# Varying an antibody Fv against an ABM domain-containing protein

## The starting design

The starting design was an antibody Fv set against an ABM domain-containing protein from Pseudomonadota. All structures and binding outcomes here were computed, and none came from an assay.

Target sequence: MPNDLVIIALVQAKPGHERALVQAQAKLVQVVREQPGCISYELHEAIDQPGRVVFFERWLDRTSWERHMRGGHMDAFRANAGPLIGAFELLQLRQVA

Starting design: VH: QVQLQESGPGLVKPSETLSLTCTVSGFSIRYYKVHWVRQAPGKGLEWLGVIITSRRVDYNTPFTSRLTISVDTSKNQFSLKLSSVTAADTAVYYCARSSPEGLGHWGQGTLVTVSS VL: EIVLTQSPDFQSVTPKEKVTITCRASQSVSNGMHWYQQKPDQSPKLLIKHTSELVSGIPSRFSGSGSGTDFTLTINSLEAEDAATYYCQQKDGDRRTFGQGTKLEIK

Predicted structure:
């Protein structure tokens, strides 16, 4: 528990690309959940803001998360879906309580 | 090379707890998911559950009240306990490692017979 | 919960024949269909991943196709060693669902 890496990624789609981006993100979730060291990987949509999503992730350690981020599945996702992203923010967190 | 091996008692009495161990080698036990799958004699494959280290376990719905899956990293072992067994729990029990490609590595399986 | 229904449950087959096994999902599957072969007294063996991708070491007479709810496994020229039970499998998150199996026996 205390050593787990928690990731929160906040993403906003470009105007007009909201559904295409969320669909690509949902497909990505299914691949990432199988990556070594992935404990959980959740995609949440904002209730009142189309194309605004939050990823909640828990990883065994930073090494496994970094390997995932460098993986071919992420390269493919960035190539396909990267142009649809308007804003991106990522927090690396440790659970305190 | 990746290997998994199931072990445990071959005979369990009704109402008791079935306990099995899956011993693994050839991969880091901390980073991979292990699934338990069983097969009653002459029947198909039934998924029981998965464990992701000691952090996350998911069980097939009919088993949520009776099934416990755990891991001991110091022993390179995954464990299964199924309480209150009946003859319907007689099966070959498999452990299997998942990867992005699927369930590609299986143990040999161990038959557990539930009989008085 | 996604239910997988295979057809047929059992088929008696002649060597060299083309054999097709179907798998129907109760709702659309997004990760494709995976196929396993199980010979008597053996562990299941992964044949096809992601609907149509043949696993390394599996003979090319095996192929898979399909999308949505309907998937097939094809054996283009059956050999005696292909007598086995075949299972389709899908995944939903970490959860797995298997079809009930299709048993092939040689006439």
């Amino acid at each position: 528990m205390p050593n787990d890496l928690v990731i929160i990624a906040l993403v906003q789609a470009k105007p007009g690309h909201e559904r295409a981006l969320v669909q690509a993100q949902a497909k990505l979730v299914q691949v990432v959940r199988e990556q070594p060291g992935c404990i959980s990987y959740e995609l949440h949509e904002a209730i009142d803001q189309p194309g605004r999503v939050v990823f909640f992730e828990r990883w065994l350690d930073r090494t496994s998360w970094e390997r995932h981020m460098r993986g071919g599945h992420m390269d493919a996702f960035r190539a396909n879906a990267g142009p649809l992203i308007g804003a991106f923010e990522l927090l690396q967190l440790r659970q305190v309580a | 090379q990746v290997q998994l091996q199931e072990s445990g008692p071959g005979l369990v009495k009704p109402s008791e707890t079935l306990s099995l161990t899956c011993t693994v080698s050839g991969f880091s036990i901390r980073y991979y998911k292990v699934h338990w799958v069983r097969q009653a004699p002459g029947k198909g494959l039934e998924w029981l559950g998965v464990i992701i280290t000691s952090r996350r376990v998911d069980y097939n719905t009919p088993f949520t009240s009776r099934l416990t899956i755990s891991v001991d990293t110091s022993k390179n072992q995954f464990s299964l306990k199924l309480s209150s067994v009946t003859a319907a729990d007689t099966a070959v029990y498999y452990c299997a490692r998942s990867s992005p490609e699927g369930l590609g590595h299986w143990g040999q399986g161990t038959l557990v017979t539930v009989s008085s | 919960e996604i239910v997988l229904t295979q057809s047929p449950d059992f088929q008696s087959v002649t060597p060299k024949e083309k054999v097709t096994i179907t798998c129907r999902a109760s709702q659309s599957v997004s990760n494709g269909m995976h196929w396993y072969q199980q010979k008597p007294d053996q562990s299941p063996k992964l044949l096809i991943k992601h609907t149509s991708e043949l696993v390394s070491g599996i003979p090319s007479r095996f192929s898979g196709s399909g999308s949505g709810t309907d998937f097939t496994l094809t054996i283009n020229s059956l050999e005696a060693e292909d007598a086995a039970t075949y299972y389709c499998q899908q995944k939903d998150g970490d959860r797995r669902t298997f079809g009930q199996g299709t048993k092939l026996e040689i006439k």

HC and LC mark the binder's heavy and light chains. Each chain is numbered sequentially, not by an antibody scheme.

The Fv sat over a target helix and the loop following it. On the helix, LC N31 hydrogen-bonded to target Q30, while LC K91 and LC R96 formed salt bridges with target E34. HC P100 also rested against that glutamate, with the like-charged LC D94 nearby.

Along the loop, HC Y31 and HC Y32 touched target P36. Further out, HC R30 met target L60, and HC R55 paired with target D4.

## HC K33→R

HC K33 donated a hydrogen bond to the backbone of target R33. The prediction was that arginine might render the binder more potent than the starting design, and this mutant became the incumbent, the design on which further mutations were made.

HC R33 kept that bond, added one to the backbone of target C38 and lay against target E34. Its broad guanidinium group probably bridged carbonyls that lysine's single amine could not span.

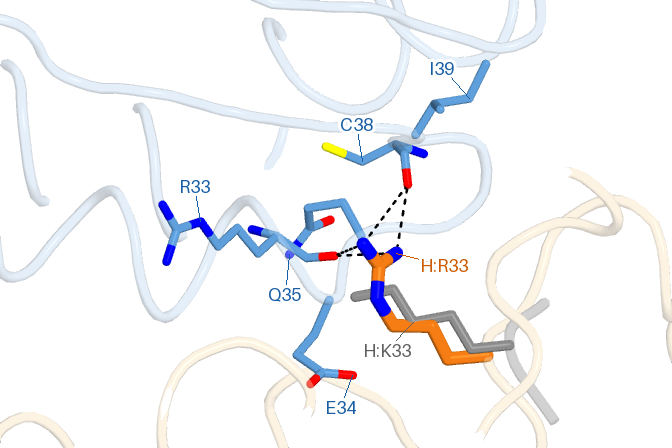
HC K33→R near target R33, E34 and C38, with the old side chain gray, the new one orange and target residues blue. In every panel, a dashed line is a polar contact in that particular model; some don't hold up in repeat predictions, and the text doesn't count them.

## HC Y32→L

HC Y32 rested against target P36. Once leucine replaced it, the binder was expected to grip more loosely than the incumbent, so tyrosine stayed.

HC L32 made no lasting contact with the target. Aromatic faces pack well against proline rings, and a branched aliphatic side chain seemed a poor substitute.

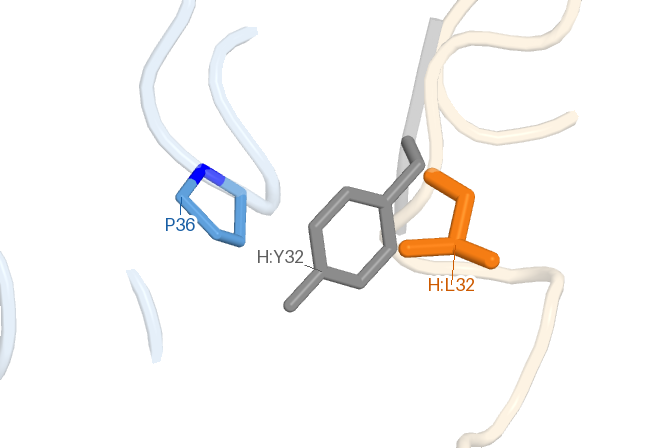
HC Y32→L beside target P36.

## HC P100→V

In the incumbent, HC P100 touched target V31 and E34. The computed call on valine was worse, and proline was retained.

HC V100 still met target E34 but no longer reached V31. Proline's ring may have both fitted the helix surface and steadied the binder's loop.

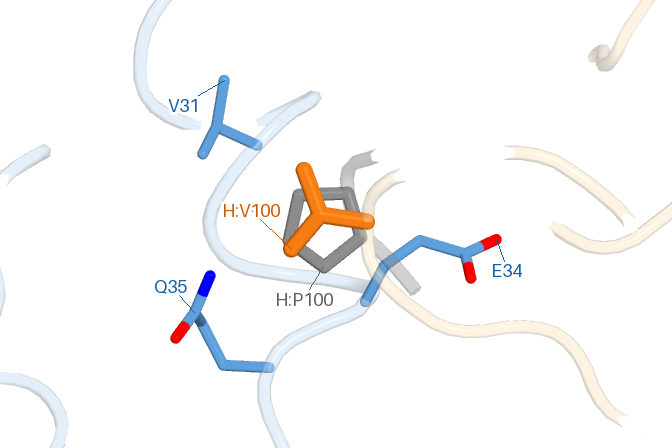
HC P100→V with target V31, E34 and Q35.

## HC Y31→K

HC Y31 lay against target L60, hydrogen-bonded to D61 and made a backbone-to-backbone bond with G37. Modelling suggested that lysine might leave the binder less potent than the incumbent, and it was dropped.

HC K31 kept the backbone bond and touched target P36 and L60, but lost the bond to D61. It also brought a positive charge near target R67. Either effect could have contributed.

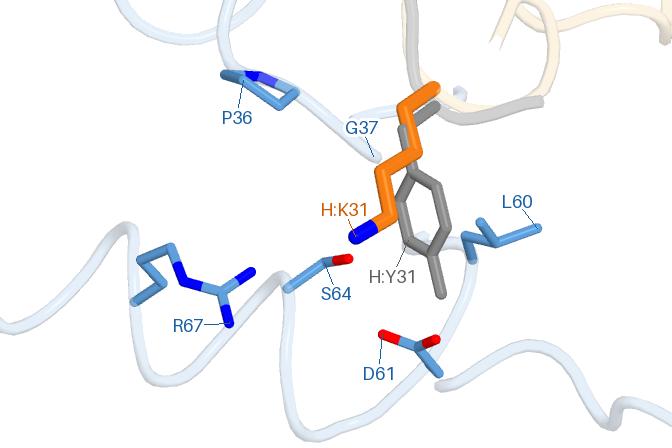
HC Y31→K among target P36, G37, L60, D61 and R67.

## HC R33→F and HC S99→H

HC R33 bonded to the target backbone at R33 and C38, while HC S99 only grazed target E34. With both mutations made, the predicted grip was far looser than the incumbent's, and neither was kept.

The mutant could not be placed reliably on the target. Phenylalanine cannot supply arginine's hydrogen bonds, and histidine may have crowded the site, but their effects were not separated.

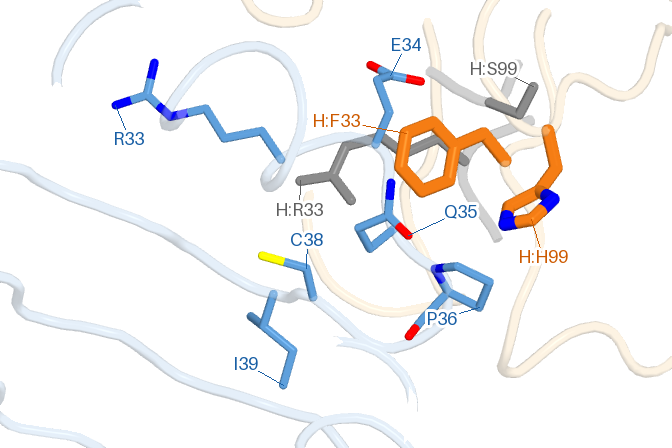
HC R33→F and HC S99→H, shown with target R33, E34 and C38.

## HC T53→N, HC S99→T and LC G32→N

HC T53 touched target G37, HC S99 skimmed target E34, and LC G32 had no steady partner. The predicted call on this combination was worse, so the incumbent stood.

HC N53 gained a hydrogen bond to the backbone of target C38, and LC N32 gained one to target Q30, while HC T99 remained marginal. LC N31 lost its packing against Q30. Polar groups must shed water to bond, and perhaps these did not repay that cost.

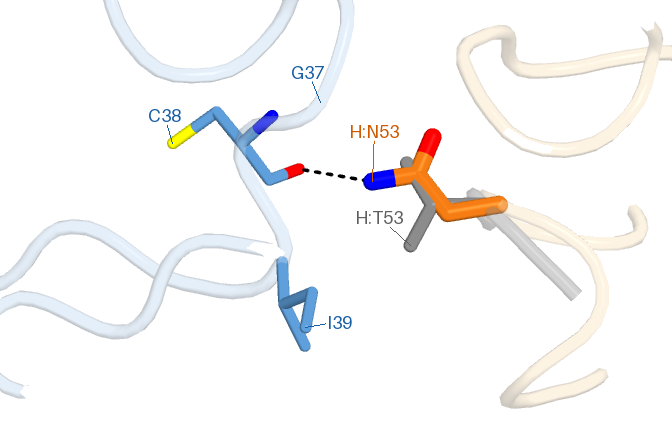
HC T53→N beside target G37, C38 and I39.

## HC T53→S

HC T53 still sat against target G37. Serine, the prediction indicated, might make the binder more potent than the incumbent, and it was carried forward.

HC S53 itself only brushed target L60, but its neighbors gained packing: HC Y31 with target S64, HC R55 with target D4, and HC R56 with target I39. Removing a methyl group may have let the surrounding loops settle closer.

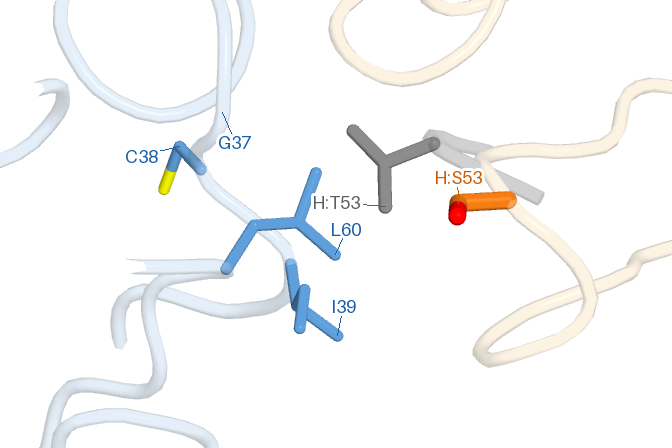
HC T53→S with target G37, I39 and L60.

## HC P100→G and LC N31→S

HC P100 contacted target V31 and E34, and LC N31 leaned on target Q30. Once both were shortened, the binder was expected to hold on more loosely than the incumbent, and the pair was discarded.

HC G100 scarcely reached target E34, and LC S31 scarcely reached target Q30. Thinner coverage of the helix was a likely cause, although neither mutation could be blamed alone.

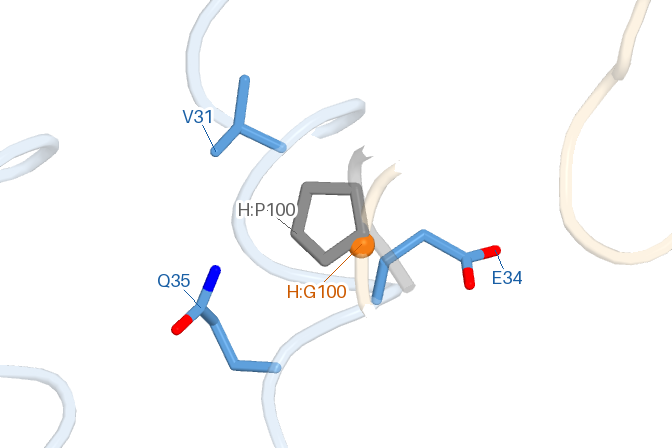
HC P100→G near target V31, E34 and Q35.

## HC Y32→V

The ring of HC Y32 lay on target P36. The computed call on valine was far worse, leaving the incumbent in place.

HC V32 had no stable target contact, and HC S98 lost a hydrogen bond to target E34. Like leucine, valine lacked a flat face for the proline, and its branching near the backbone may also have disturbed the adjacent loop.

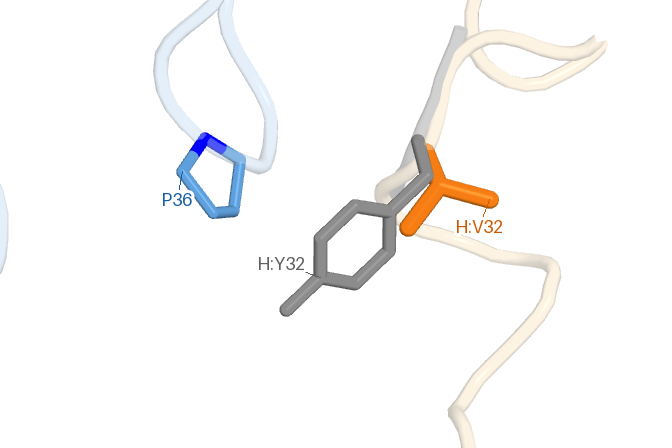
HC Y32→V beside target P36.

## HC S53→T, LC M33→L and LC R96→Y

HC S53 brushed target L60, LC M33 made no steady target contact, and LC R96 formed a salt bridge with target E34. Together the mutations were predicted to render the binder less potent than the incumbent, and none was adopted.

HC T53 met target G37 and L60, while LC L33 stayed off the target. LC Y96 offered target E34 a neutral hydrogen bond, and HC R33 paired with that glutamate, giving up its bonds to the target backbone at C38 and I39. Both the lost charge and the return to threonine may have mattered.

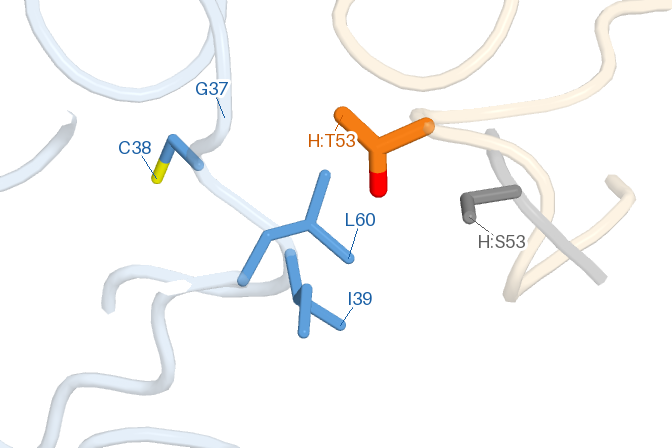
HC S53→T with target G37, C38, I39 and L60.

## HC Y32→F, LC S30→R and LC N31→D

HC Y32 touched target P36, while LC S30 grazed target Q30 and LC N31 packed against it. With these mutations made, the modelled grip was about as tight as that of the incumbent, which was retained.

Each replacement kept its predecessor's contact, although HC Y31 lost touch with target S64. HC F32 remained on the proline, suggesting that the ring mattered more than the hydroxyl.

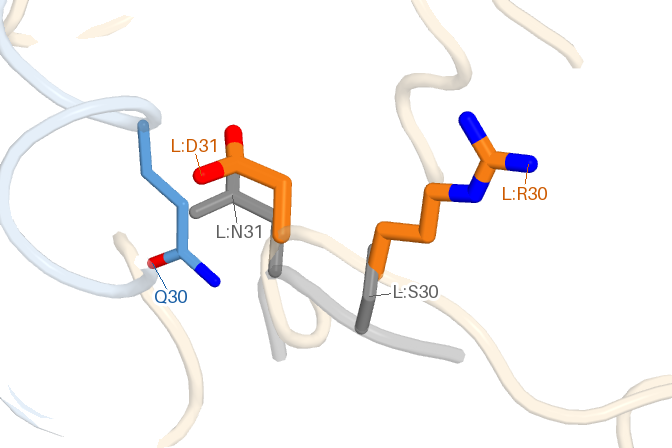
LC N31→D and LC S30→R near target Q30.

## HC Y32→H, HC S99→G and LC G93→T

HC Y32 rested on target P36, whereas HC S99 and LC G93 only skimmed target E34 and R33, respectively. The predicted call was better, and this mutant became the incumbent.

HC H32 kept a ring against the proline, and HC G99 and LC T93 remained marginal. HC R33 traded its bonds to the backbone of target C38 and I39 for a salt bridge with E34. A similar trade had accompanied a worse outcome earlier, so the contacts did not clearly explain the gain.

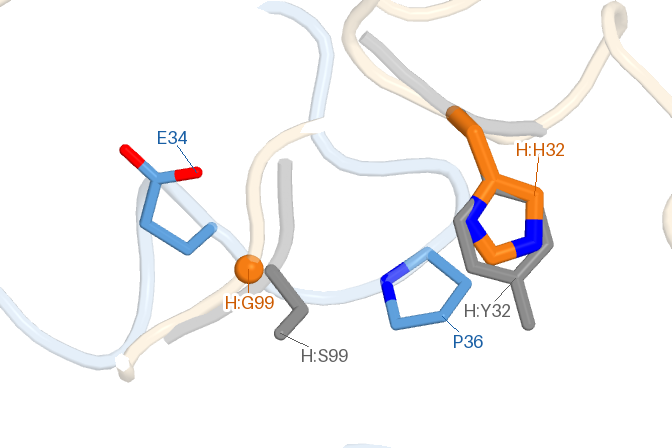
HC Y32→H and HC S99→G with target E34 and P36.

## HC H32→Y and LC T93→Y

HC H32 lay against target P36, and LC T93 hardly reached target R33. Modelling suggested that the pair might render the binder more potent than the incumbent, and both were carried forward.

HC Y32 kept the proline contact. LC Y93 spread across target R33 and S40 and hydrogen-bonded to the backbone of Y41. HC R33 left target E34 and regained the backbone of C38 and I39. The reach of LC Y93 onto the target's strand was a plausible cause, though it was not tested alone.

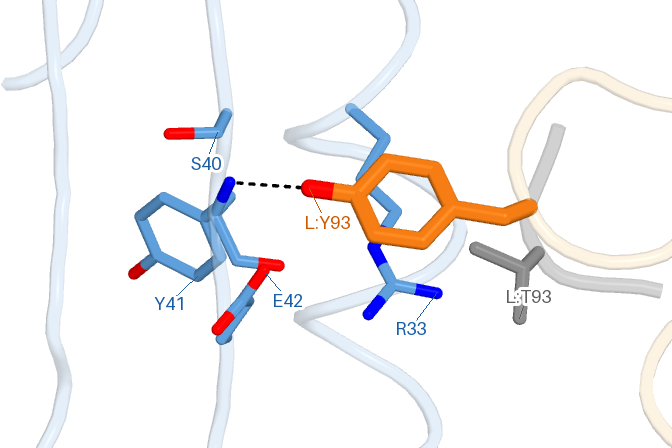
LC T93→Y beside target R33, S40 and Y41.

## HC R30→Y and HC S54→L

HC R30 touched target L60 and formed a salt bridge with D61, while HC S54 had no regular partner. Once both were replaced, the binder was expected to grip far more loosely than the incumbent, and the mutant was set aside.

No dependable bound arrangement emerged, so new contacts could not be read. Losing the salt bridge or adding a hydrophobic side chain to the loop might have been responsible.

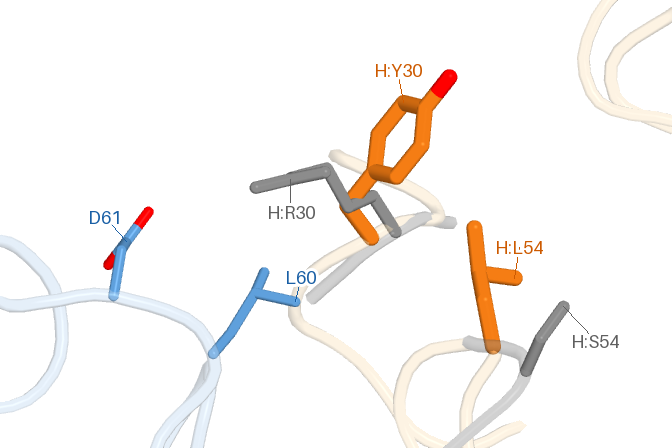
HC R30→Y and HC S54→L, shown with target L60 and D61.

## HC S54→K and HC R56→F

HC S54 made no lasting target contact, and HC R56 lay along target I39. The computed call was far worse, and the incumbent stayed.

HC K54 found no partner, and HC F56 only grazed target I39. HC R55 also lost its packing against target D4, and LC Y93 lost its bond to target Y41. These wider losses hinted at a shift in how the Fv sat, which either mutation could have caused.

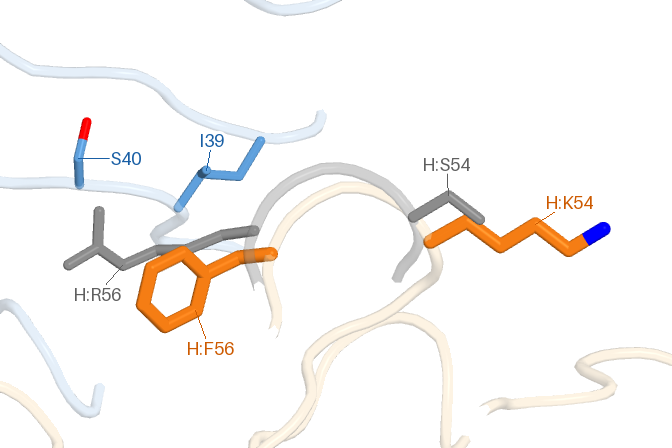
HC R56→F and HC S54→K near target I39 and S40.

## The final design

The best design overall carried HC K33→R, HC T53→S, HC S99→G and LC G93→Y. It was predicted to bind far better than the start, with a confidently modelled interface.

Final design: VH: QVQLQESGPGLVKPSETLSLTCTVSGFSIRYYRVHWVRQAPGKGLEWLGVIISSRRVDYNTPFTSRLTISVDTSKNQFSLKLSSVTAADTAVYYCARSGPEGLGHWGQGTLVTVSS VL: EIVLTQSPDFQSVTPKEKVTITCRASQSVSNGMHWYQQKPDQSPKLLIKHTSELVSGIPSRFSGSGSGTDFTLTINSLEAEDAATYYCQQKDYDRRTFGQGTKLEIK

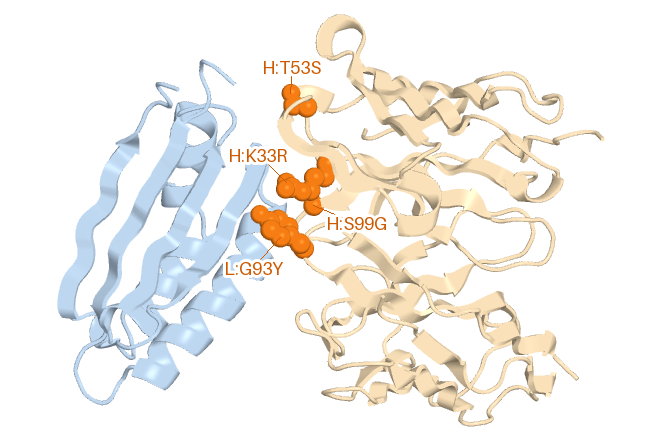
The whole final complex, with the target pale blue, the binder pale orange and side chains that differ from the start as orange spheres.

## What this target wanted

Along the target's R33 to I39 stretch, the predictions favored arginine at HC 33 to bond with the backbone, and an aromatic ring at HC 32 to cover target P36. Nearby, they favored tyrosine at HC 31 against target L60 and D61, and a small serine at HC 53.

Around target E34, the preferred designs kept proline at HC 100 and positive charges at LC 91 and LC 96, though LC 91 was never varied. Tyrosine at LC 93, glycine at HC 99 and the arginines at HC 30, HC 56 and LC 96 drew support only from combined mutations. HC R55, paired with target D4, also went untested.

The predictions disfavored branched aliphatic residues at HC 32, lysine at HC 31 and replacement of HC P100. Combinations that swapped an interface arginine for an aromatic residue also fared poorly, and added hydrogen bonds alone did not ensure better predicted binding.